Interviewer: The target is a bacterial enoyl-CoA hydratase, from an enzyme family best known for its part in fatty acid breakdown. The binder is a minibinder of 64 residues. These are the starting sequences.
Target: MNNLPHTKNLELDISNGWLTVWLNRPNRRNALTNEMIEDFNNVFKSIHDDRSVRGITFRGKEGVFCAGADLKAIKSEFDGKPKKEDVIRFSIAVWENFFESINTLPQVTVMVIEGAAMAGGLGLACSGDFIITHKDTRFSLTET
Starting binder: MSEEIEKQVEELLRVLNPDLEELGGYGEDENVLLFARDEDGNLVKIRNPEEMRAAAEDYYERRQ

A model of the two together, with the target as the first chain:
Amino acid sequence: MNNLPHTKNLELDISNGWLTVWLNRPNRRNALTNEMIEDFNNVFKSIHDDRSVRGITFRGKEGVFCAGADLKAIKSEFDGKPKKEDVIRFSIAVWENFFESINTLPQVTVMVIEGAAMAGGLGLACSGDFIITHKDTRFSLTET
Amino acid sequence: MSEEIEKQVEELLRVLNPDLEELGGYGEDENVLLFARDEDGNLVKIRNPEEMRAAAEDYYERRQ
């Protein structure tokens, strides 16, 4: 019962050896923050060598999978007044590292994509071994 | 959370997780799409239960 970490921005459900991870920032369309990625990394660390966890499903709460990076939240973590371009470059690096962490998981990954997957959220959606989606789900290379 | 999406999730997990030994129950809904990543990294559309089982088998064979 105590093997899963506390996560502020994710909701975790485990049943029958299968972990479901819900992105849980619905008021911000589940946009990624450094804190959410830290939550993911804590989960991955806790289960990486746990053979009782057979697989991981990723989903988004309240009708959107992931709308990309939350640039306002990320910008607020910089000292001073960073240029927008620097915040974006940092976000791209964070996303690439995050996708790599998913790609190296020993468990099978299933992405359940409803509503929308935009920008980095599209990259997240495409990181899984299996993808379930709906014809009406919106996929976009931009956050608009 | 659409009921048709949940049905496809249940079917895929049954194939991927042998600890879920639930027989029967198969739903087809033209609005729900399933893709699997192949050995070349490409997403391939899965169109029926046989292809779903084959994709799951291919995944686990690559991970040996």
């Amino acid at each position: 019962m105590n093997n899963l970490p506390h996560t502020k921005n994710l909701e975790l459900d485990i049943s029958n050896g299968w972990l479901t991870v819900w992105l849980n920032r619905p008021n911000r369309r589940n946009a990624l923050t450094n804190e959410m990625i830290e939550d993911f990394n804590n989960v991955f660390k806790s289960i990486h060598d746990d053979r009782s966890v057979r697989g991981i499903t990723f989903r988004g709460k309240e009708g959107v999978f992931c709308a990309g990076a939350d640039l306002k939240a990320i910008k607020s973590e910089f000292d001073g007044k960073p240029k927008k371009e620097d915040v974006i470059r940092f976000s791209i690096a964070v996303w690439e590292n995050f996708f790599e962490s998913i790609n190296t998981l020993p468990q099978v990954t299933v992405m359940v994509i409803e509503g929308a997957a935009m920008a980095g959220g599209l990259g997240l959606a495409c990181s899984g071994d299996f993808i379930i989606t709906h014809k009406d789900t919106r996929f976009s290379l931009t956050e608009t | 959370m659409s009921e048709e999406i949940e049905k496809q999730v249940e079917e895929l997990l049954r194939v991927l997780n042998p600890d879920l030994e639930e027989l029967g129950g198969y739903g087809e809904d033209e609005n729900v799409l399933l893709f699997a990543r192949d050995e070349d990294g490409n997403l391939v559309k899965i169109r029926n239960p046989e292809e779903m089982r084959a994709a799951a088998e291919d995944y686990y064979e690559r991970r040996q």
How does the starting design sit?

Designer: In the model, the binder's first helix lays a greasy face, including Val9, Leu12 and Leu16, over the target's Val110, Val112, Phe130 and Ile132. Its Glu6 forms a salt bridge with the target's Arg59. The binder's first strand pairs backbone to backbone with the target strand at Ile131, Thr133 and Lys135. In the second helix, Tyr59 and Arg63 reach the target loop around Leu105 to Val108. The structures and the binding effects here are all computed; plausible as they may be, none has been measured.

Interviewer: The first design combines Asp19 to Ser, Ala55 to Pro and Ala56 to Tyr. What do those positions do?

Designer: Asp19, in helix 1, only grazes the target's Arg54. In helix 2, Ala55 rests against the target's Phe130 and Ala56 just reaches it. The set is predicted to be strongly damaging, so the baseline stays. Ser19 gains a hydrogen bond to Arg54 and Tyr56 lies against it, but Pro55 loses Phe130. One likely factor is proline, which fits poorly inside a helix, though the three changes can't be separated.

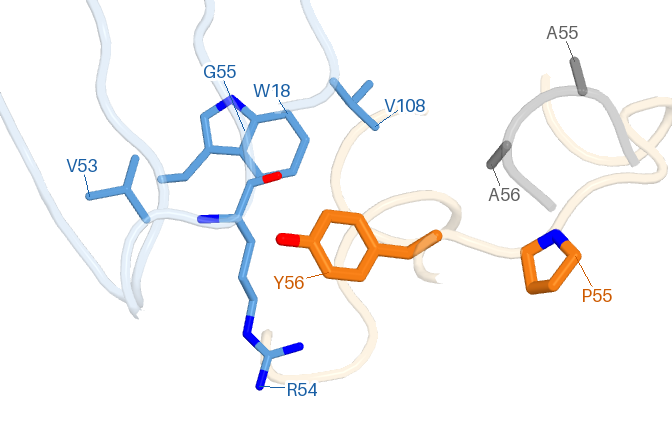
Ala55 to Pro and Ala56 to Tyr near target residues Trp18, Arg54 and Val108, with the old side chains gray, the new ones orange, the target's residues blue, and the old binder laid onto the new pose. Here and below, any dashes link polar atoms that lie close in one sampled model; the discussion ignores those that don't recur across predictions.

Interviewer: Next come Met1 to Tyr, Val9 to Leu and Arg63 to Ile, on the same baseline.

Designer: Met1, in the leading loop, covers the target's Trp22. Val9, in helix 1, sits on Val112 and Ile132. Arg63, in helix 2, hydrogen-bonds to the target backbone at Leu105 and Pro106. By the model, this design is far less likely to bind, and it is dropped. Tyr1 moves to His134 and Leu9 adds Thr57, while Ile63 only skims Pro106. Isoleucine can't make arginine's side-chain hydrogen bonds, which may account for part of the loss.

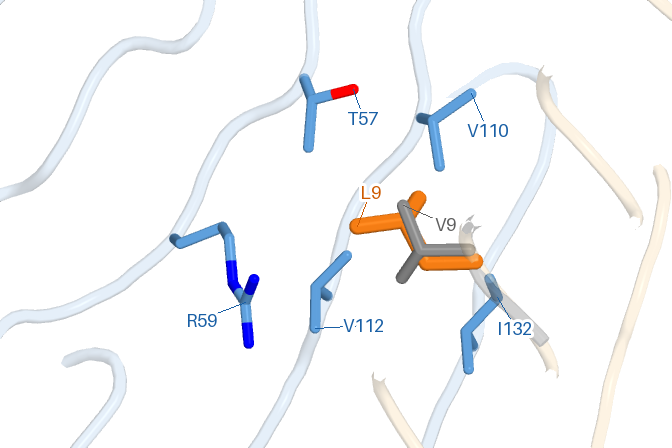
Val9 to Leu beside the target's Thr57, Val112 and Ile132.

Interviewer: What about Leu16 to Val with Tyr60 to His?

Designer: Leu16 is in helix 1, against the target's Trp18, Val108 and Phe130. Tyr60, in helix 2, lightly touches Arg54 and Val108. A large predicted loss follows, and the baseline is unchanged. Val16 keeps Val108 and Phe130 but lets go of Trp18, and His60 has no lasting contact. Valine is smaller than leucine, so it probably fills the greasy surface less well, though His60 may share the blame.

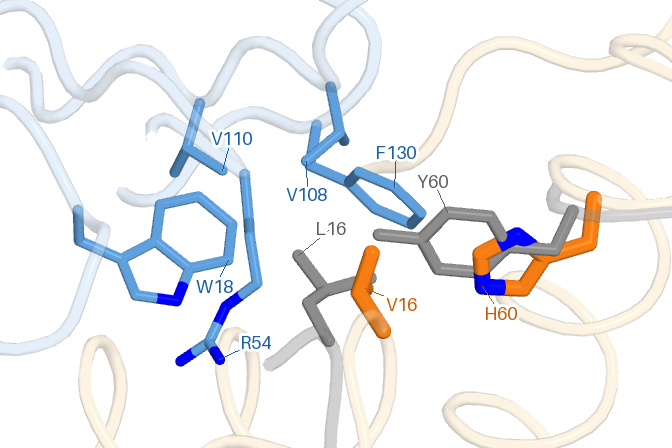
Leu16 to Val and Tyr60 to His near the target's Trp18, Val108 and Phe130.

Interviewer: Then Leu13 to Met, Val32 to Leu and Arg37 to Leu.

Designer: Leu13, in helix 1, lies on the target's Trp18. Val32, in strand 1, brushes Ile132 and Thr133. Its strand neighbour Arg37 hydrogen-bonds through its side chain to the backbone of Cys126 and Gly128, and pairs by backbone with Asp129. This combination is predicted to be severely damaging and goes no further. Met13 stays on Trp18 and Leu32 still makes only light contact. Leu37 keeps the backbone pairing but not the side-chain hydrogen bonds, a plausible cause since leucine is nonpolar.

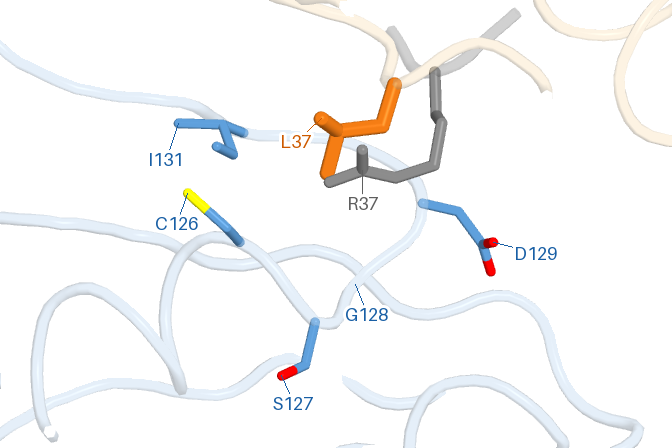
Arg37 to Leu near the target's Cys126, Gly128 and Asp129.

Interviewer: The next design carries Ser2 to Gln, Leu12 to Glu and Leu13 to Asp.

Designer: Ser2, in the leading loop, makes a backbone hydrogen bond to the target's Glu114. In helix 1, Leu12 sits among Val110, Phe130 and Ile132, and Leu13 lies on Trp18. The model puts this design far below the baseline, which stays in place. The binder shifts, and none of the three new residues holds a steady contact. Charged side chains are costly to bury against a greasy surface, which probably explains much of it.

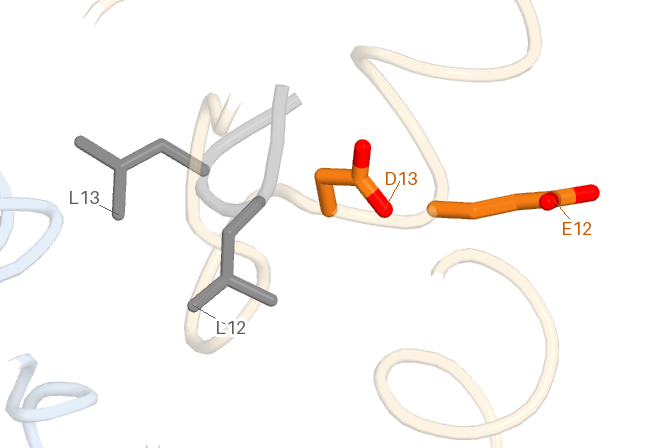
Leu12 to Glu and Leu13 to Asp, with the old binder laid onto the new pose and no target residue close enough to be drawn.

Interviewer: Now Glu11 to Asp, in helix 1, and Glu57 to Ile, in helix 2.

Designer: Neither glutamate has a steady target contact beforehand. Together the mutations are predicted to be advantageous, and this design becomes the new baseline. The binder settles differently: Asp11 forms a salt bridge with the target's Arg54 and touches Trp18, while Leu12 and Val15 also reach Trp18. Contacts from Met1 and Ser2 disappear. The new pairing of opposite charges may help, but Ile57, which touches nothing on the target, can't be ruled out as a contributor.

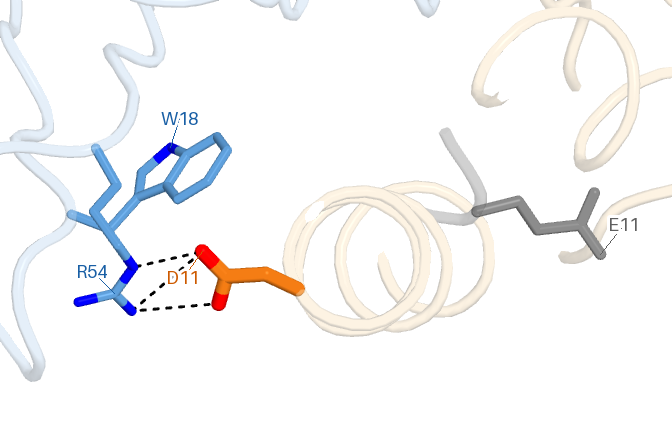
Glu11 to Asp by the target's Trp18 and Arg54, with the old binder laid onto the new pose.

Interviewer: On that new baseline, what do Leu12 to Ala, Leu23 to Arg and Arg63 to Tyr do?

Designer: Leu12 now lies against the target's Trp18, Val108 and Phe130. Leu23, near the end of helix 1, covers Val112 and Glu114, and Arg63 still holds the backbone of Leu105 and Pro106. The triple change makes binding much less likely, by the model, and is not kept. Ala12 merely grazes Trp18, and Tyr63 finds nothing steady. Arg23 gains a salt bridge with Glu114 but sits close to Arg59, which has the same charge. Lost greasy contact at position 12 is one likely reason among several.

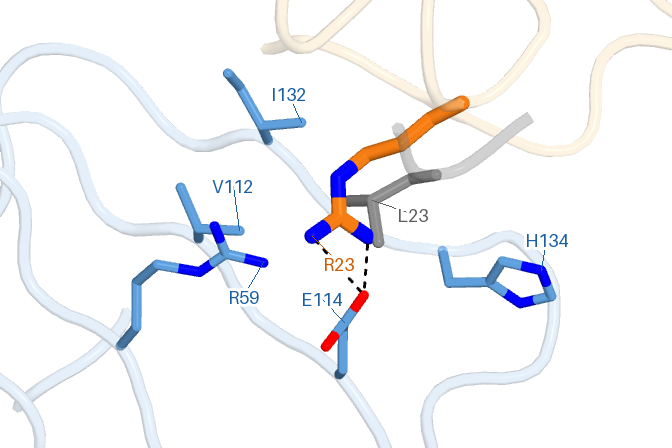
Leu23 to Arg near the target's Arg59, Val112 and Glu114.

Interviewer: And Leu20 to Ala with Ala56 to Leu?

Designer: Leu20, in helix 1, rests on the target's Ile132; Ala56, in helix 2, makes slight contact with Phe130. The pair is predicted to be heavily damaging, so the baseline holds. Ala20 loses Ile132, while Leu56 settles on Phe130. Alanine is probably too small to replace leucine's contact, though the larger residue at 56 may also disturb the fit.

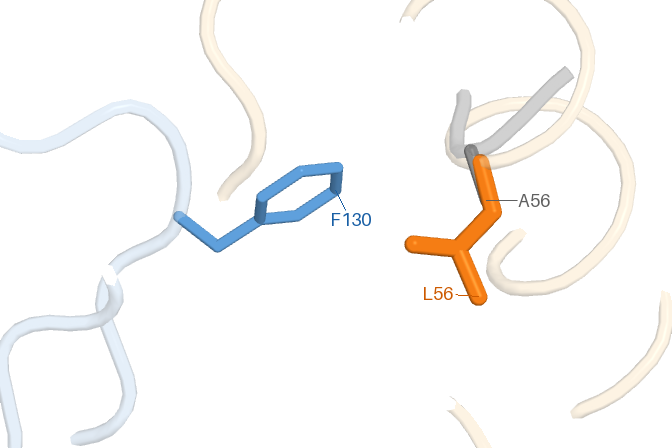
Ala56 to Leu against the target's Phe130.

Interviewer: Next, Leu16 to Met and Leu34 to Ser.

Designer: In this pose Leu16 covers the target's Val110, Phe130 and Ile132, and Leu34, in strand 1, skims Ile131 and Ile132. The model calls the two mutations tolerated, with no real change, and the baseline stays. Met16 keeps all of its predecessor's contacts, and Ser34 keeps its light touch. Methionine is about as greasy as leucine, which would fit this result.

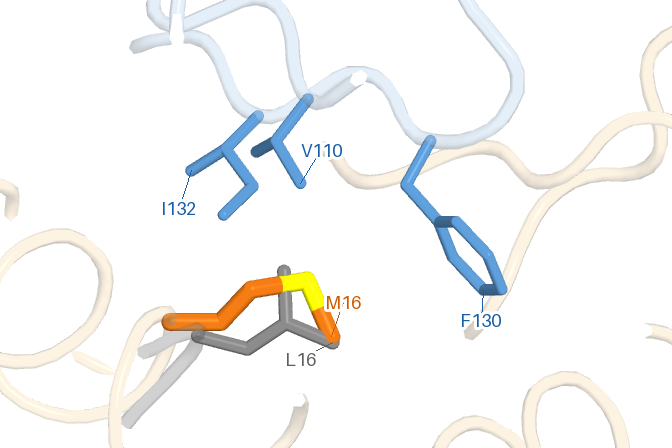
Leu16 to Met against the target's Val110, Phe130 and Ile132.

Interviewer: Leu16 to Met returns, now with Pro18 to Lys and Val32 to Ala.

Designer: Leu16 has the contacts just described. Pro18, in helix 1, has no steady one, and Val32, in strand 1, brushes Ile132 and Thr133. This set is more likely to bind, by the model, and becomes the baseline. Met16 again covers the same residues, Lys18 touches nothing lasting, and Ala32 grazes only Thr133. The contacts don't explain the gain, and Met16 brought none when paired with Ser34.

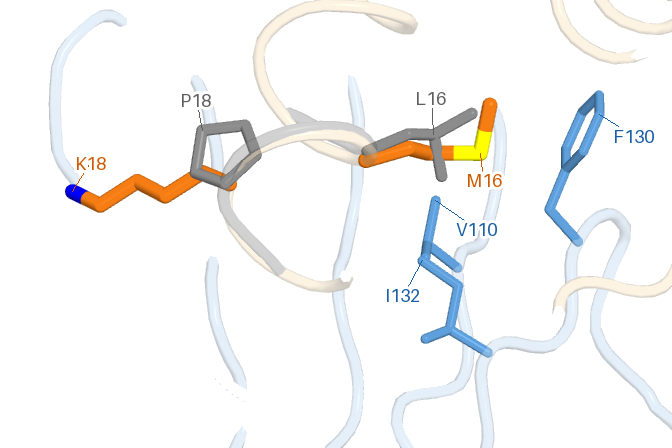
Leu16 to Met and Pro18 to Lys near the target's Val110, Phe130 and Ile132.

Interviewer: From there, Glu30 to Gly, Asn31 to Ala and Lys45 to Leu.

Designer: Glu30 and Asn31 are in the loop before strand 1. Glu30 lightly touches the target's Lys135. Asn31 rests on His134, pairs with Lys135 by backbone, and has a further hydrogen bond to Lys135. Lys45, in strand 2, touches nothing steadily. The prediction is essentially level, so the baseline remains. Ala31 loses the extra hydrogen bond but keeps the backbone pairing and His134, which may be enough here.

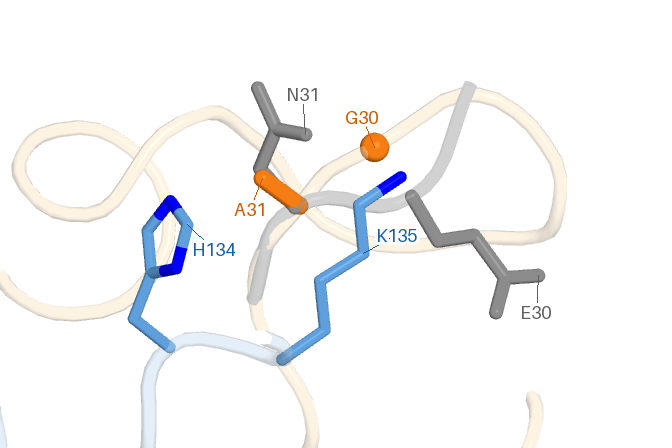
Glu30 to Gly and Asn31 to Ala near the target's His134 and Lys135.

Interviewer: What of Met16 to Phe, Arg37 to His and Leu43 to Met?

Designer: Met16 covers the target's Val110, Phe130 and Ile132. Arg37 holds the backbone of Cys126 and Gly128, and Leu43, in strand 2, lies on Ile131. All three together are tolerated, by the model, without displacing the baseline. Phe16 keeps Val110 and Phe130, and Met43 adds Cys126. His37 keeps the side-chain hydrogen bonds to the backbone, as a polar residue can, and that may be why this swap is borne.

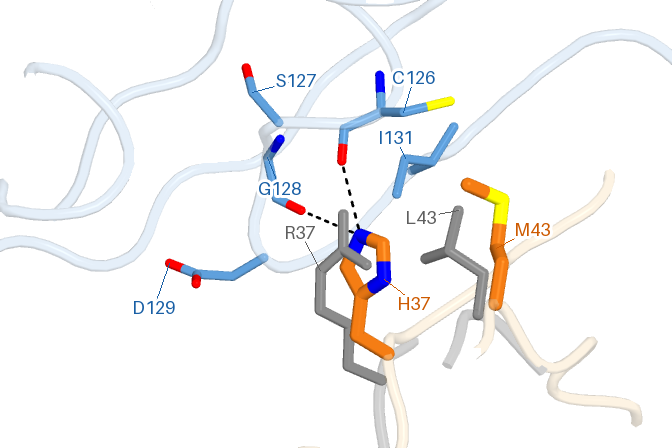
Arg37 to His and Leu43 to Met near the target's Cys126, Gly128 and Ile131.

Interviewer: Then Asp19 to Leu, Leu20 to Ile and Ala56 to Val.

Designer: In helix 1, Asp19 touches the target's Val112 and Leu20 rests on Ile132. Ala56, in helix 2, barely reaches Phe130. No meaningful shift is predicted, and the baseline is kept. Leu19 adds Ile132, Ile20 keeps it, and Val56 settles on Phe130. Isoleucine is as greasy as leucine and similar in size, so it plausibly does the same job at 20.

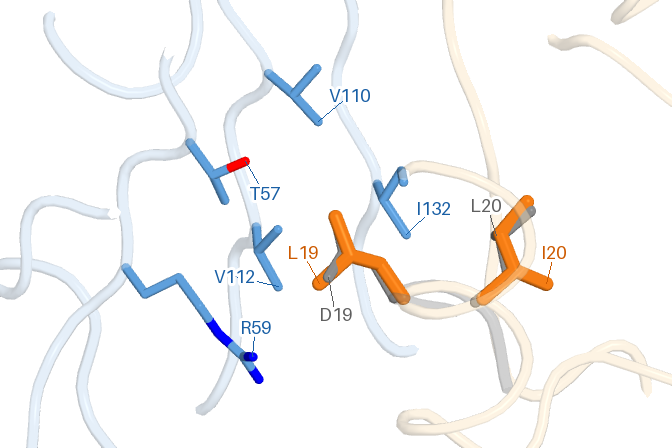
Asp19 to Leu and Leu20 to Ile near the target's Val112 and Ile132.

Interviewer: Another combination: Met16 to Phe, Glu30 to Gln and Asn31 to Gln.

Designer: The old residues are as before: Met16 on the target's greasy patch, Glu30 just touching Lys135, Asn31 at His134 and Lys135. The design comes out about equal to the baseline, which stays. Phe16 now keeps only Phe130, Gln30 still grazes Lys135, and Gln31 retains the backbone pairing. That pairing doesn't depend on the side chain, which may be why position 31 is forgiving.

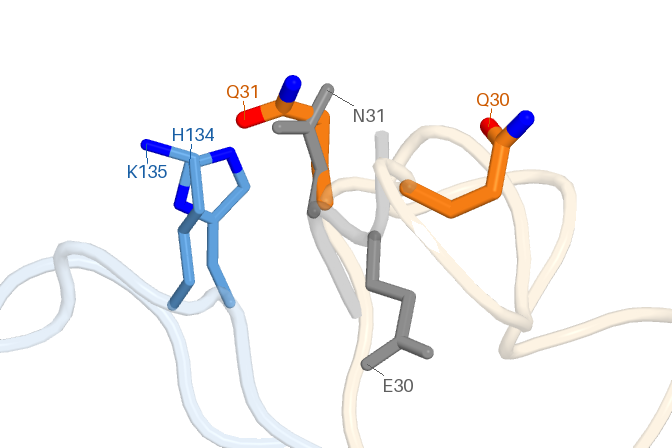
Glu30 to Gln and Asn31 to Gln near the target's His134 and Lys135.

Interviewer: And Glu30 to Gln with Asn31 to Leu?

Designer: The starting contacts are the same, at the target's His134 and Lys135. Again the change is predicted to be tolerated, and the baseline doesn't move. Gln30 loses its faint contact, while Leu31 lies on both target residues and keeps the backbone pairing. A greasy side chain seems acceptable here too, probably because the backbone link survives.

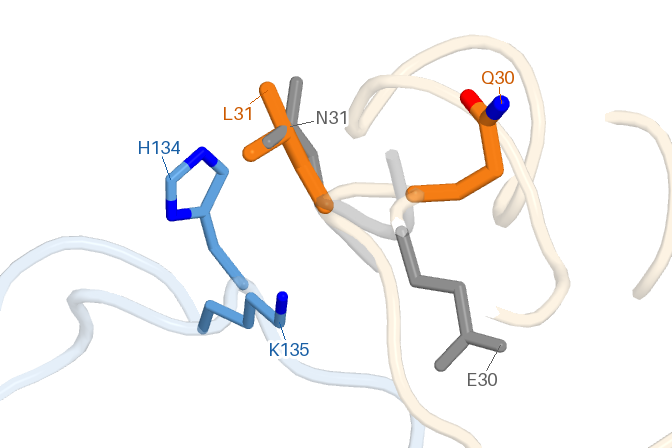
Glu30 to Gln and Asn31 to Leu near the target's His134 and Lys135.

Interviewer: Now larger aromatics: Asp19 to Phe, Leu23 to Trp and Tyr59 to Trp.

Designer: Asp19 touches the target's Val112. Leu23 covers Val112, Ile132, Thr133 and His134. Tyr59, in helix 2, lies on Val108 and Phe130 and hydrogen-bonds to Asp129. The model sees little difference, and the baseline carries on. Phe19 spreads over Thr57, Arg59, Val112 and Ile132, Trp23 adds Glu114, and Trp59 adds Gln107 while keeping its hydrogen bond. Leu34 loses Phe130 and Ile132, which may offset those gains.

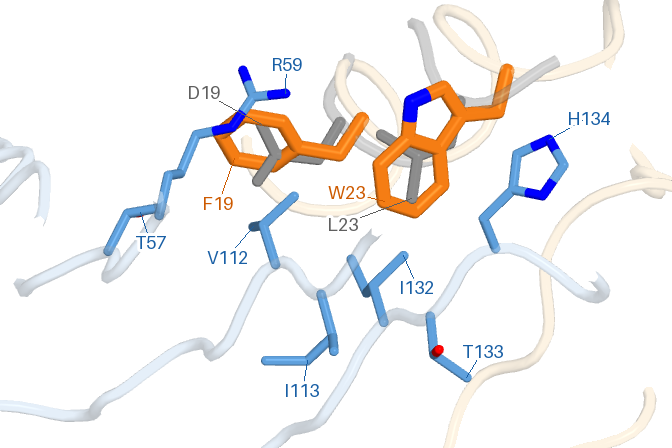
Asp19 to Phe and Leu23 to Trp near the target's Arg59, Val112, Ile132 and His134.

Interviewer: Next, Met16 to Leu, Leu34 to Met and Ala56 to Trp.

Designer: Met16 covers the target's Val110, Phe130 and Ile132, Leu34 lies on Phe130 and Ile132, and Ala56 hardly meets Phe130. The combination is predicted to be greatly damaging, and the baseline survives. Leu16 and Met34 keep their predecessors' contacts, and Trp56 lies on Phe130, but Tyr60 loses Val108. Tryptophan's bulk is a reasonable suspect, though nothing here isolates it.

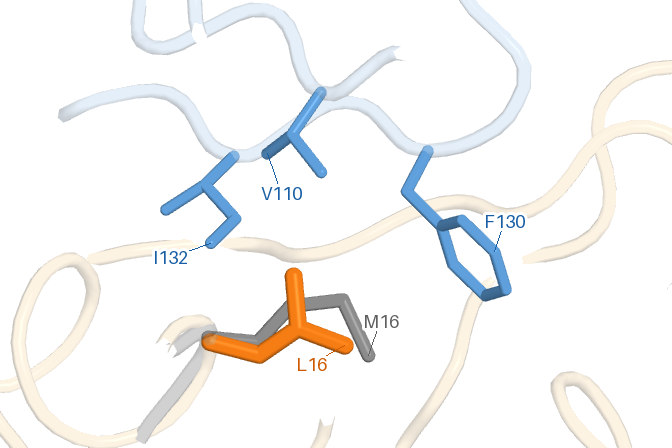
Met16 to Leu against the target's Val110, Phe130 and Ile132.

Interviewer: And Leu33 to Ile with Ala36 to Val, both in strand 1?

Designer: Leu33 pairs by backbone with the target's Thr133 and touches Thr133 and Lys135; Ala36 lies on Phe130. The two are tolerated, by the model, and the baseline is unchanged. Ile33 keeps the backbone pairing and Lys135, and Val36 stays on Phe130. Swapping one greasy residue for another probably leaves the strand's role intact.

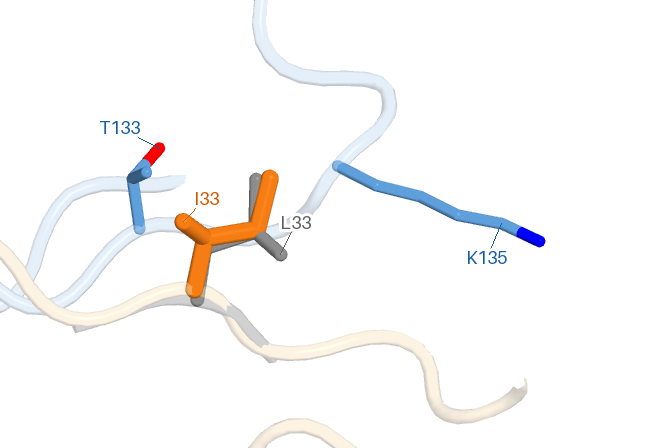
Leu33 to Ile beside the target's Thr133 and Lys135.

Interviewer: Which design stands at the end?

Designer: The one with Glu11 to Asp, Leu16 to Met, Pro18 to Lys, Val32 to Ala and Glu57 to Ile. It is predicted to bind better than the starting design.
Final binder: MSEEIEKQVEDLLRVMNKDLEELGGYGEDENALLFARDEDGNLVKIRNPEEMRAAAIDYYERRQ

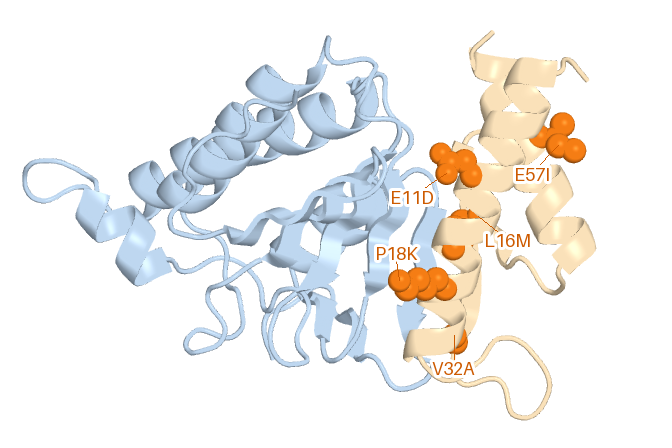
The whole final complex, with the target pale blue, the binder pale orange, and the side chains that differ from the start shown as orange spheres.

Interviewer: What does this target want from a binder?

Designer: The predictions favor a greasy helix face over the target's Trp18, Val108, Val110, Val112, Phe130 and Ile132. Position 12 looks best as leucine, since the designs with alanine or glutamate there fare badly. Position 16 accepts methionine or phenylalanine, while the design with valine does poorly. Position 20 takes leucine or isoleucine, and 23 takes leucine or tryptophan; the designs with Ala20 and Arg23 suffer. Position 19 is looser, accepting leucine or phenylalanine as well as aspartate. Asp11, facing the target's Arg54, is a promising charged contact at the rim.

At position 37, a side chain that can hydrogen-bond to the target's backbone is favored: arginine or histidine, not leucine. Arg63 seems worth keeping, since both designs that replace it lose its hydrogen bonds and fare much worse. Tyr59 can become tryptophan. Along strand 1, the backbone pairing looks more important than the exact side chain at 31 or 33.

What to avoid is acidic residues in the middle of the greasy face, proline within helix 2, and probably bulk at position 56, where valine is tolerated but the designs with leucine, tyrosine or tryptophan do badly. Most of these mutations came in groups, so each lesson is a lead to test singly, not a settled rule.